# A minibinder on the helix and strand surface of an EthD family reductase

The surface covered in this study belonged to an EthD family reductase from *Rhodoligotrophos appendicifer*. It combined helical segments, a short loop and a neighboring β-strand, with leucines, a proline and an alanine lying among acidic and basic side chains.

Target sequence: MIVLCAYYKGTVAPENREAFDDYVLNVHLPLVATWPRLKGLRLLKNDLQPYLGEAPQYYQCFQLFYDSQADLDASLDSEEREETKRISIADRPKFKNLFEGEVLHMVFDITSFDCKDAKLAA

Starting sequence of the 65-residue minibinder: VKVVFRVSKKGAVVFYDSGSKFAYLEIRFSSDDIQEIYKKLAKKYLKGEITLTELLEEFFEEVSR

In silico complex, binder last:
Amino acid sequence: MIVLCAYYKGTVAPENREAFDDYVLNVHLPLVATWPRLKGLRLLKNDLQPYLGEAPQYYQCFQLFYDSQADLDASLDSEEREETKRISIADRPKFKNLFEGEVLHMVFDITSFDCKDAKLAA
Amino acid sequence: VKVVFRVSKKGAVVFYDSGSKFAYLEIRFSSDDIQEIYKKLAKKYLKGEITLTELLEEFFEEVSR
Repeated sequence: MIVLCAYYKGTVAPENREAFDDYVLNVHLPLVATWPRLKGLRLLKNDLQPYLGEAPQYYQCFQLFYDSQADLDASLDSEEREETKRISIADRPKFKNLFEGEVLHMVFDITSFDCKDAKLAA
Repeated sequence: VKVVFRVSKKGAVVFYDSGSKFAYLEIRFSSDDIQEIYKKLAKKYLKGEITLTELLEEFFEEVSR
């Protein structure tokens, strides 16, 4: 299994946060969930105390889970992804324009370990 | 604030209403056929024919049969 991560490195001004978060949850991620071959979609929010030192300013992360690289490639080459891009560009004032920073894309291989105390994680 | 937790072997959707400081979303599909059920409902939602809550509830009704 692999994961495509979209890291939002930056910030949303406090007065815009509700509108940005509403767009992500109500429009953007519901569209992303239509992308073919997608096995899972997860939103991560950075609003907890950092573990060590000063954490980099990451506002959020999207995690898109696929069984293989071929499935990811087919998903990214899809009409559903192109439609998602078209809508996000049209809605820029209430989405991308509210985010101050950059979006970093990375693909990771996932190795999962079974933990005895992590029965809920199975 | 509205919280929806639905989990099954076929799929899962977990989220908080956007008014929450703890907003969370996770969606899972066991197969492309299960995702097709979601896609049909998502089209209706994005056209304004149903609400997000109706989308998620109908999705879990279908995958729980």

All structures and binding outcomes were predictions drawn from modeled interfaces, not measurements. Each candidate was made by mutating the working design, the best one up to that point.

## The binder's first helix and third strand

The mutation p.Asp32Gln was predicted to leave binding essentially unchanged. It replaced a negative charge in the binder's first helix with a neutral amide. Neither version could be placed reliably on the target, so there were no contacts to compare, and the starting sequence remained the working design.

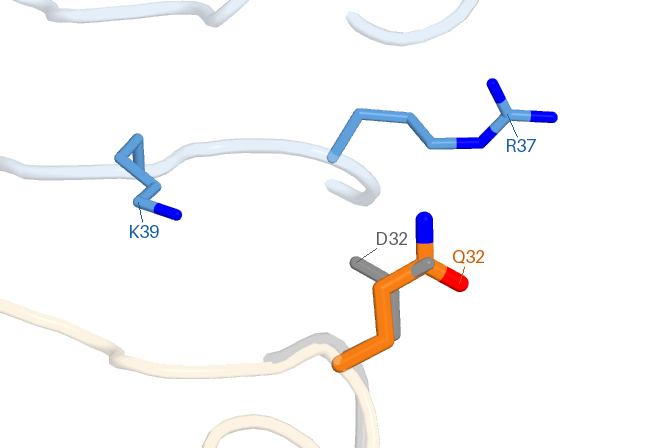
The p.Asp32Gln site with target Arg37 and Lys39, showing the old side chain in gray, the new one in orange and target residues in blue. In every panel, a dashed line is a polar contact in that particular model; the text follows the consensus of the predictions, so the two can differ.

With p.Leu25Phe, in the binder's third strand, predicted affinity was far higher. The previously unsettled binder took up a defined position, with Phe25 lying against target Leu25, Leu29, Leu41 and Leu43 and its backbone hydrogen-bonded to that of Leu43. The broad ring probably filled this hydrophobic patch better than leucine, helping to align the strands of the two proteins. This candidate became the working design.

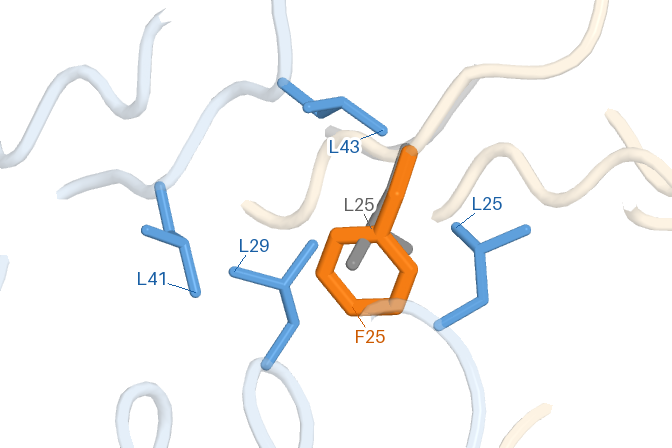
The p.Leu25Phe site with target Leu25, Leu29, Leu41 and Leu43.

The first-helix mutation p.Lys39Phe was predicted to diminish binding sharply and was discarded. Binder Lys39 had rested against target Thr34, hydrogen-bonded to its backbone and formed a salt bridge with target Glu80. Phenylalanine offered neither a charge nor a side-chain donor, which may explain why no dependable complex emerged.

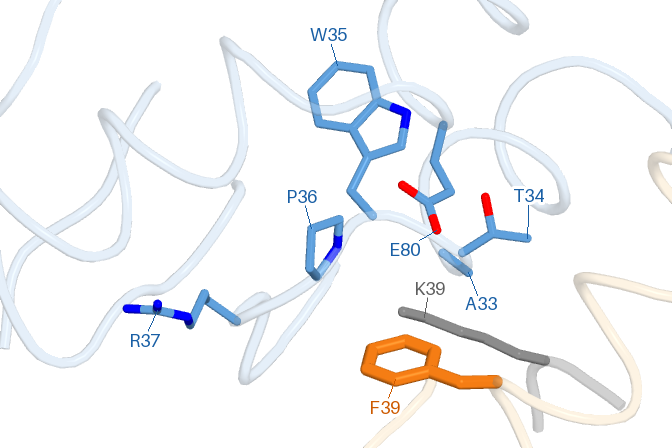
The p.Lys39Phe site with target Ala33 through Arg37 and Glu80.

The candidate carrying p.Ala42Tyr was expected to be a stronger binder and was adopted. In the first helix, alanine had only grazed target Thr34, whereas tyrosine reached across Pro30, Leu31 and Thr34. This wider coverage apparently outweighed changes elsewhere: binder Ser18 lost a hydrogen bond to target Asp22, binder Leu46 left target Leu31, and binder Arg28 approached the similarly charged target Arg42.

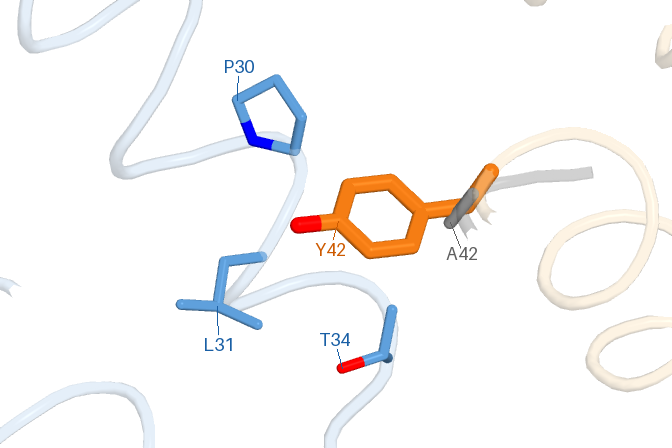
The p.Ala42Tyr site with target Pro30, Leu31 and Thr34.

## The paired strands and the adjoining helices

Together, p.Phe25Tyr and p.Phe29Ala were predicted to be very harmful, and neither was kept. Binder Phe25 had contacted target Leu25, Leu29 and Leu41, while Phe29, farther along the same strand, had met target Ala33 and Leu38. The candidate had no well-defined placement. Burying a hydroxyl among leucines and removing a ring could each have been costly, but their effects were not separated.

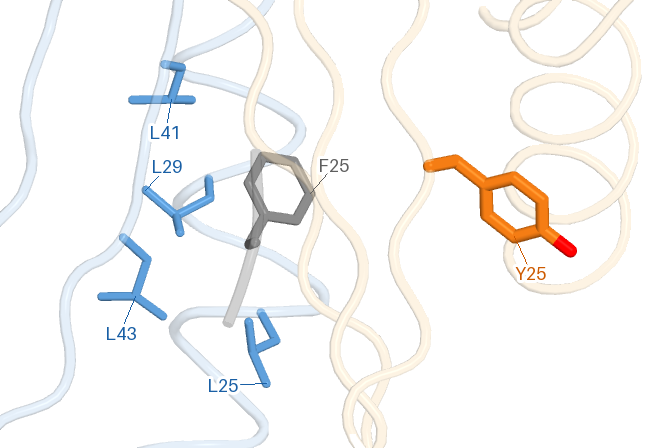
The p.Phe25Tyr mutation laid onto the earlier design's pose, with target Leu25, Leu29, Leu41 and Leu43.

Predicted affinity was far lower after p.Gln35Trp, which was rejected. From the first helix, glutamine had hydrogen-bonded to the backbone of target Ala33 and Trp35, where a helix gave way to a loop. With tryptophan, the binder's position became uncertain. A bulky, rigid indole probably could not reproduce the bonding geometry of the slender amide.

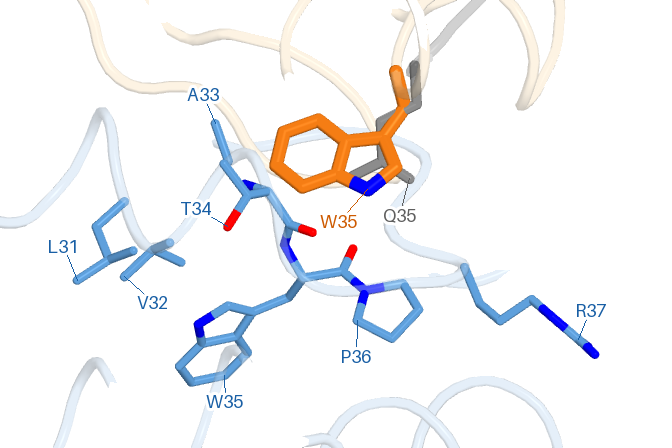
The p.Gln35Trp mutation laid onto the earlier design's pose, with target Leu31 through Arg37.

A candidate combining p.Ile27Tyr and p.Tyr45His was predicted to bind worse and was set aside. Strand position 27 kept its backbone hydrogen bond to target Leu41 and gained packing against Ala33 and Leu41. In the first helix, however, His45 made no lasting contact, whereas Tyr45 had touched target Pro30 and bonded to the backbone of Asn26. Binder Leu52 picked up contact with Pro30, but Phe25 lost target Leu41 and Asp32 lost its salt bridge to target Arg37. The losses seemingly exceeded the gains, though neither mutation could be blamed alone.

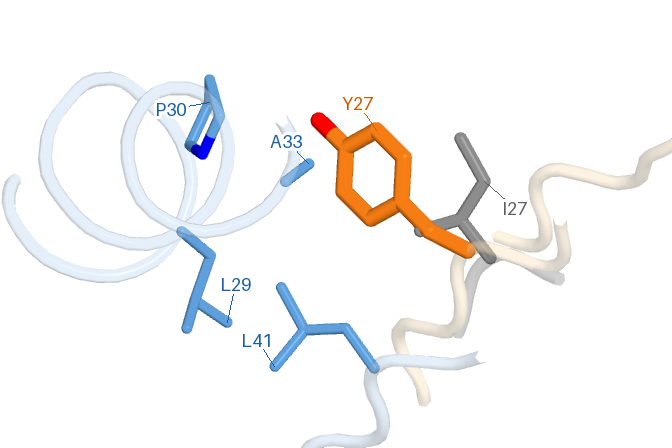
The p.Ile27Tyr site with target Leu29, Pro30, Ala33 and Leu41.

The strand mutation p.Phe29Gln was expected to yield a much weaker binder, so phenylalanine stayed. Glutamine preserved the backbone pairing with target Lys39 but exchanged packing against Ala33 and Leu38 for a hydrogen bond to the Ala33 backbone. Binder Asp32 also lost its salt bridges to target Arg37 and Lys39, and binder Tyr45 slipped off target Pro30. The ring therefore appeared to supply nonpolar packing and to steady other contacts as well.

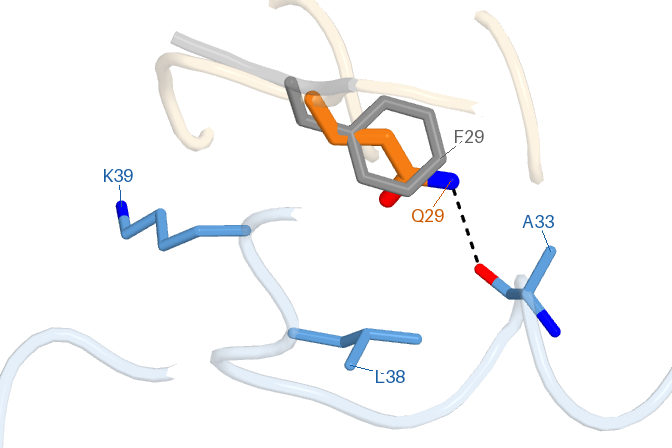
The p.Phe29Gln site with target Ala33, Leu38 and Lys39.

The mutation p.Tyr42Phe was predicted to diminish binding and was not retained. Both rings reached from the first helix to target Pro30, Leu31 and Thr34, although binder Leu52 took over the contact of binder Tyr45 with Pro30. The comparison favored the hydroxyl, but the contacts did not clearly show why.

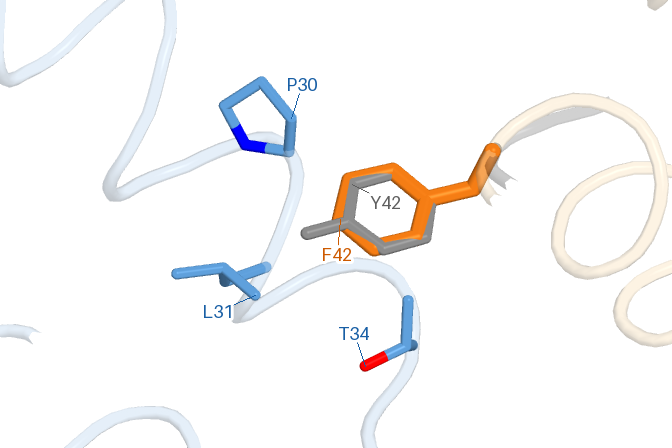
The p.Tyr42Phe site with target Pro30, Leu31 and Thr34.

## The binder's sheet and its surroundings

The pair p.Asp17Arg and p.Phe60Met was predicted to boost binding, and both entered the working design. In the second strand, Asp17 had made no persistent contact, whereas Arg17 formed a salt bridge with target Asp22 and lay against target Leu25. Position 60, in the second helix, had no stable target contact in either form. A long, positive side chain facing an acidic helix offered a plausible explanation, but an indirect contribution from methionine could not be excluded.

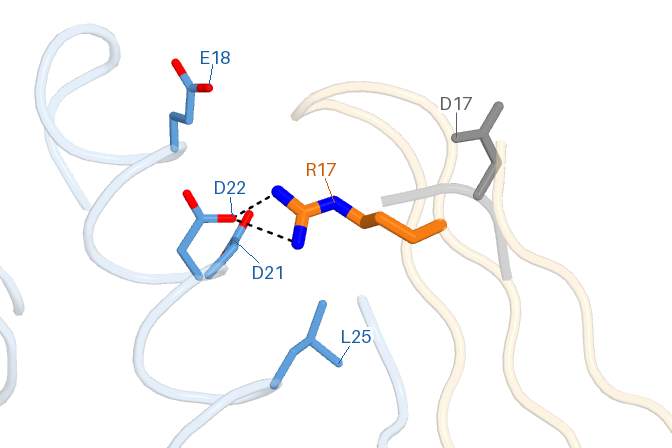
The p.Asp17Arg site with target Glu18, Asp21, Asp22 and Leu25.

With p.Ser31Tyr, the candidate was predicted to bind far worse and was dropped. Serine, in the loop between the third strand and first helix, had merely brushed target Lys39, and the tyrosine version gave no trustworthy arrangement of the complex. The large ring may have crowded the target or distorted the binder's turn.

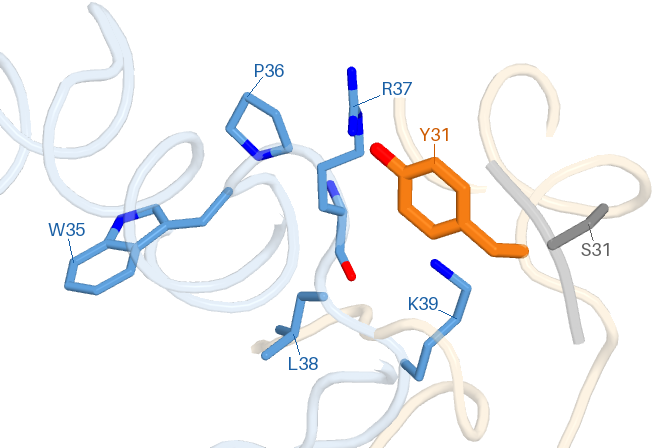
The p.Ser31Tyr mutation laid onto the earlier design's pose, with target Trp35 through Lys39.

Introducing p.Ala23Tyr and p.Arg28Tyr into the third strand lowered predicted affinity, and the working design stood. Ala23 had fitted against target Leu25, but Tyr23 only skimmed Leu25, Leu43 and Lys45. Tyr28 settled against target Gly40 and Phe65, where arginine had lightly touched Lys39 and Gly40. Meanwhile, binder Arg17 lost its salt bridge to target Asp22, Phe25 lost target Leu25, and Phe29 lost target Ala33. Added bulk at either position may have shifted the sheet.

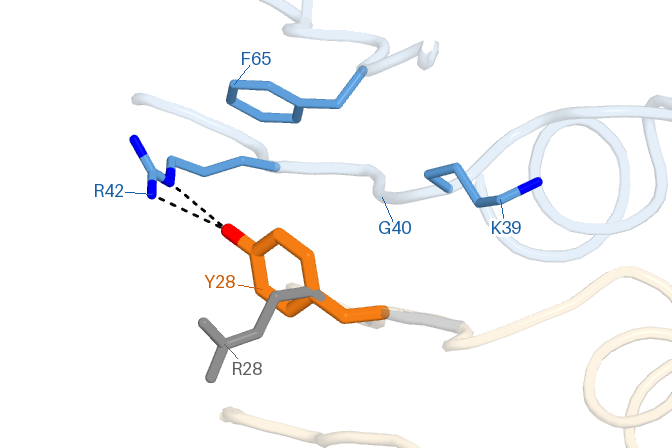
The p.Arg28Tyr site with target Lys39, Gly40, Arg42 and Phe65.

The combination of p.Tyr24Ala and p.Ser30Ala was predicted to be helpful and was carried forward. Strand position 24 made no sustained target contact before or after, and loop position 30 remained at the fringe of target Lys39. Binder Phe29 gained packing against that lysine. A small adjustment of the strand and loop was possible, but the mutated residues' own contacts did not explain the improvement.

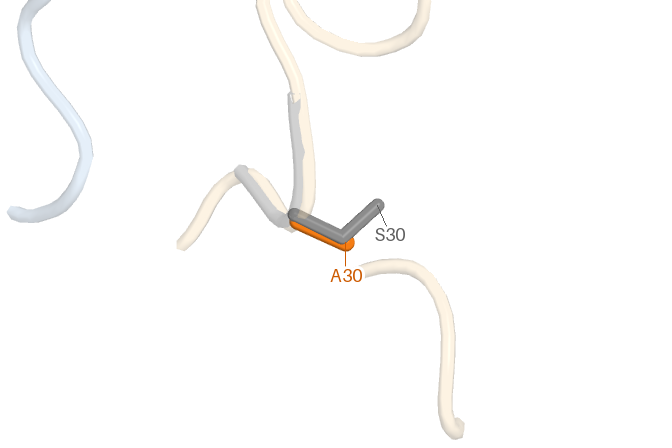
The p.Ser30Ala site, with no target residue near enough to be drawn.

A candidate with p.Ala23Val and p.Glu26Asp, both in the third strand, was expected to be a far weaker binder and was not pursued. Ala23 had contacted target Leu25, while Glu26 had lain along target Arg42 and formed a salt bridge with it. The mutated binder could not be positioned with confidence. Valine's branching, aspartate's shorter reach or both might have been responsible.

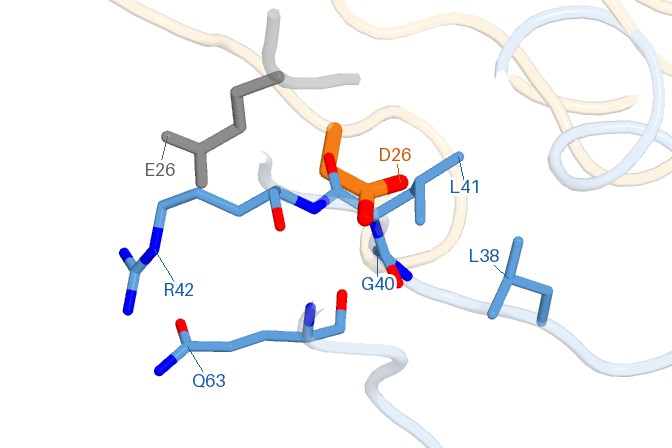
The p.Glu26Asp mutation of the paired candidate laid onto the earlier design's pose, with target Leu38, Gly40, Leu41, Arg42 and Gln63.

On its own, p.Glu26Asp was predicted to diminish binding severely, and glutamate was retained. The complex was again poorly defined, so this mutation sufficed without valine, whose own effect remained unknown. Aspartate kept the charge but was one methylene shorter. It probably reached target Arg42 less well, and its lower preference for β-strands may have added to the cost.

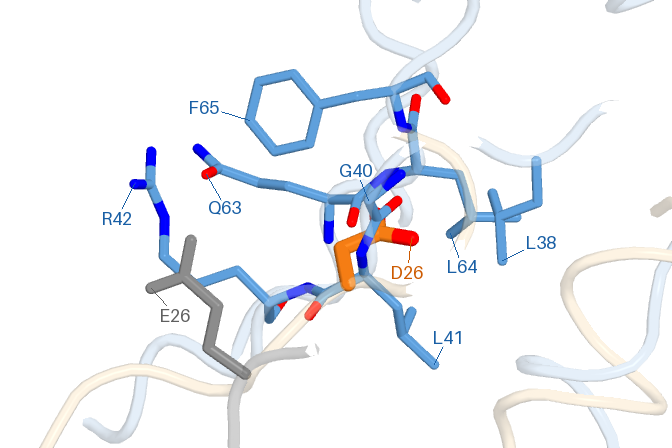
The lone p.Glu26Asp mutation laid onto the earlier design's pose, with target residues including Gly40, Leu41, Arg42 and Phe65.

The first-helix mutation p.Leu46Ala was predicted to be harmless, but it offered no clear gain and was not adopted. Neither residue engaged the target consistently, which fitted the neutral result. Binder Ser20 lost its contact with target Glu18 at little apparent cost.

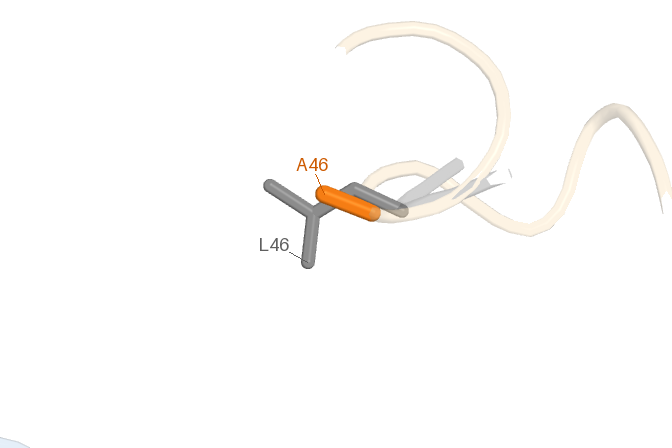
The p.Leu46Ala site, with no target residue near enough to be drawn.

## The interface as a whole

The best design overall carried p.Asp17Arg, p.Tyr24Ala, p.Leu25Phe, p.Ser30Ala, p.Ala42Tyr and p.Phe60Met. It was predicted to bind far better than the starting design, and its interface was modeled with confidence.

Final sequence: VKVVFRVSKKGAVVFYRSGSKFAAFEIRFASDDIQEIYKKLYKKYLKGEITLTELLEEFMEEVSR

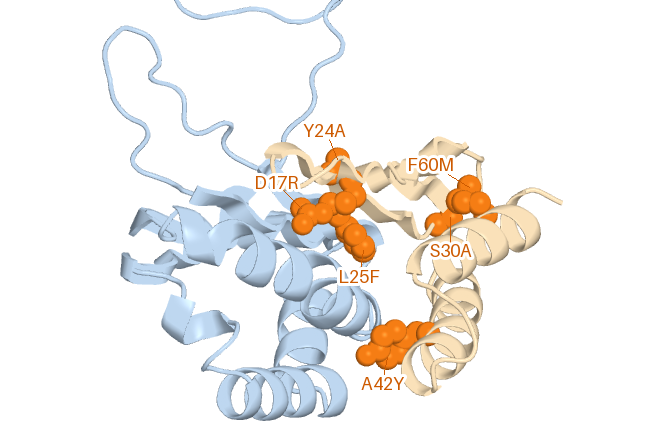
The whole final complex, with the target in pale blue, the binder in pale orange and the side chains that differ from the start as orange spheres.

The predictions favored a binder strand whose backbone at positions 25, 27 and 29 paired with target Leu43, Leu41 and Lys39, respectively. Phenylalanine suited both ends, with Phe25 on the leucine patch and Phe29 against target Ala33 and Lys39. Alongside, binder Tyr38, Tyr42 and Tyr45 covered the target's helical surface from Asn26 to Thr34, and at position 42 tyrosine was preferred to both alanine and phenylalanine.

Around this core, the models favored polar side chains of suitable reach: binder Glu26 for target Arg42, Gln35 for the backbone of target Ala33 and Trp35, and binder Lys39 for target Thr34 and Glu80. Binder Asp32 paired with target Arg37 and Lys39, and Arg17 with target Asp22, although the arginine, like Met60, Ala24 and Ala30, was assessed only as part of a pair.

The predictions argued against shortening binder Glu26, replacing Phe29 with a polar amide, or putting large aromatic rings at binder positions 31, 35 and 39. Added bulk was favored where it covered largely nonpolar target surface, and disfavored when it came at the expense of the established salt bridges and hydrogen bonds to the target's backbone.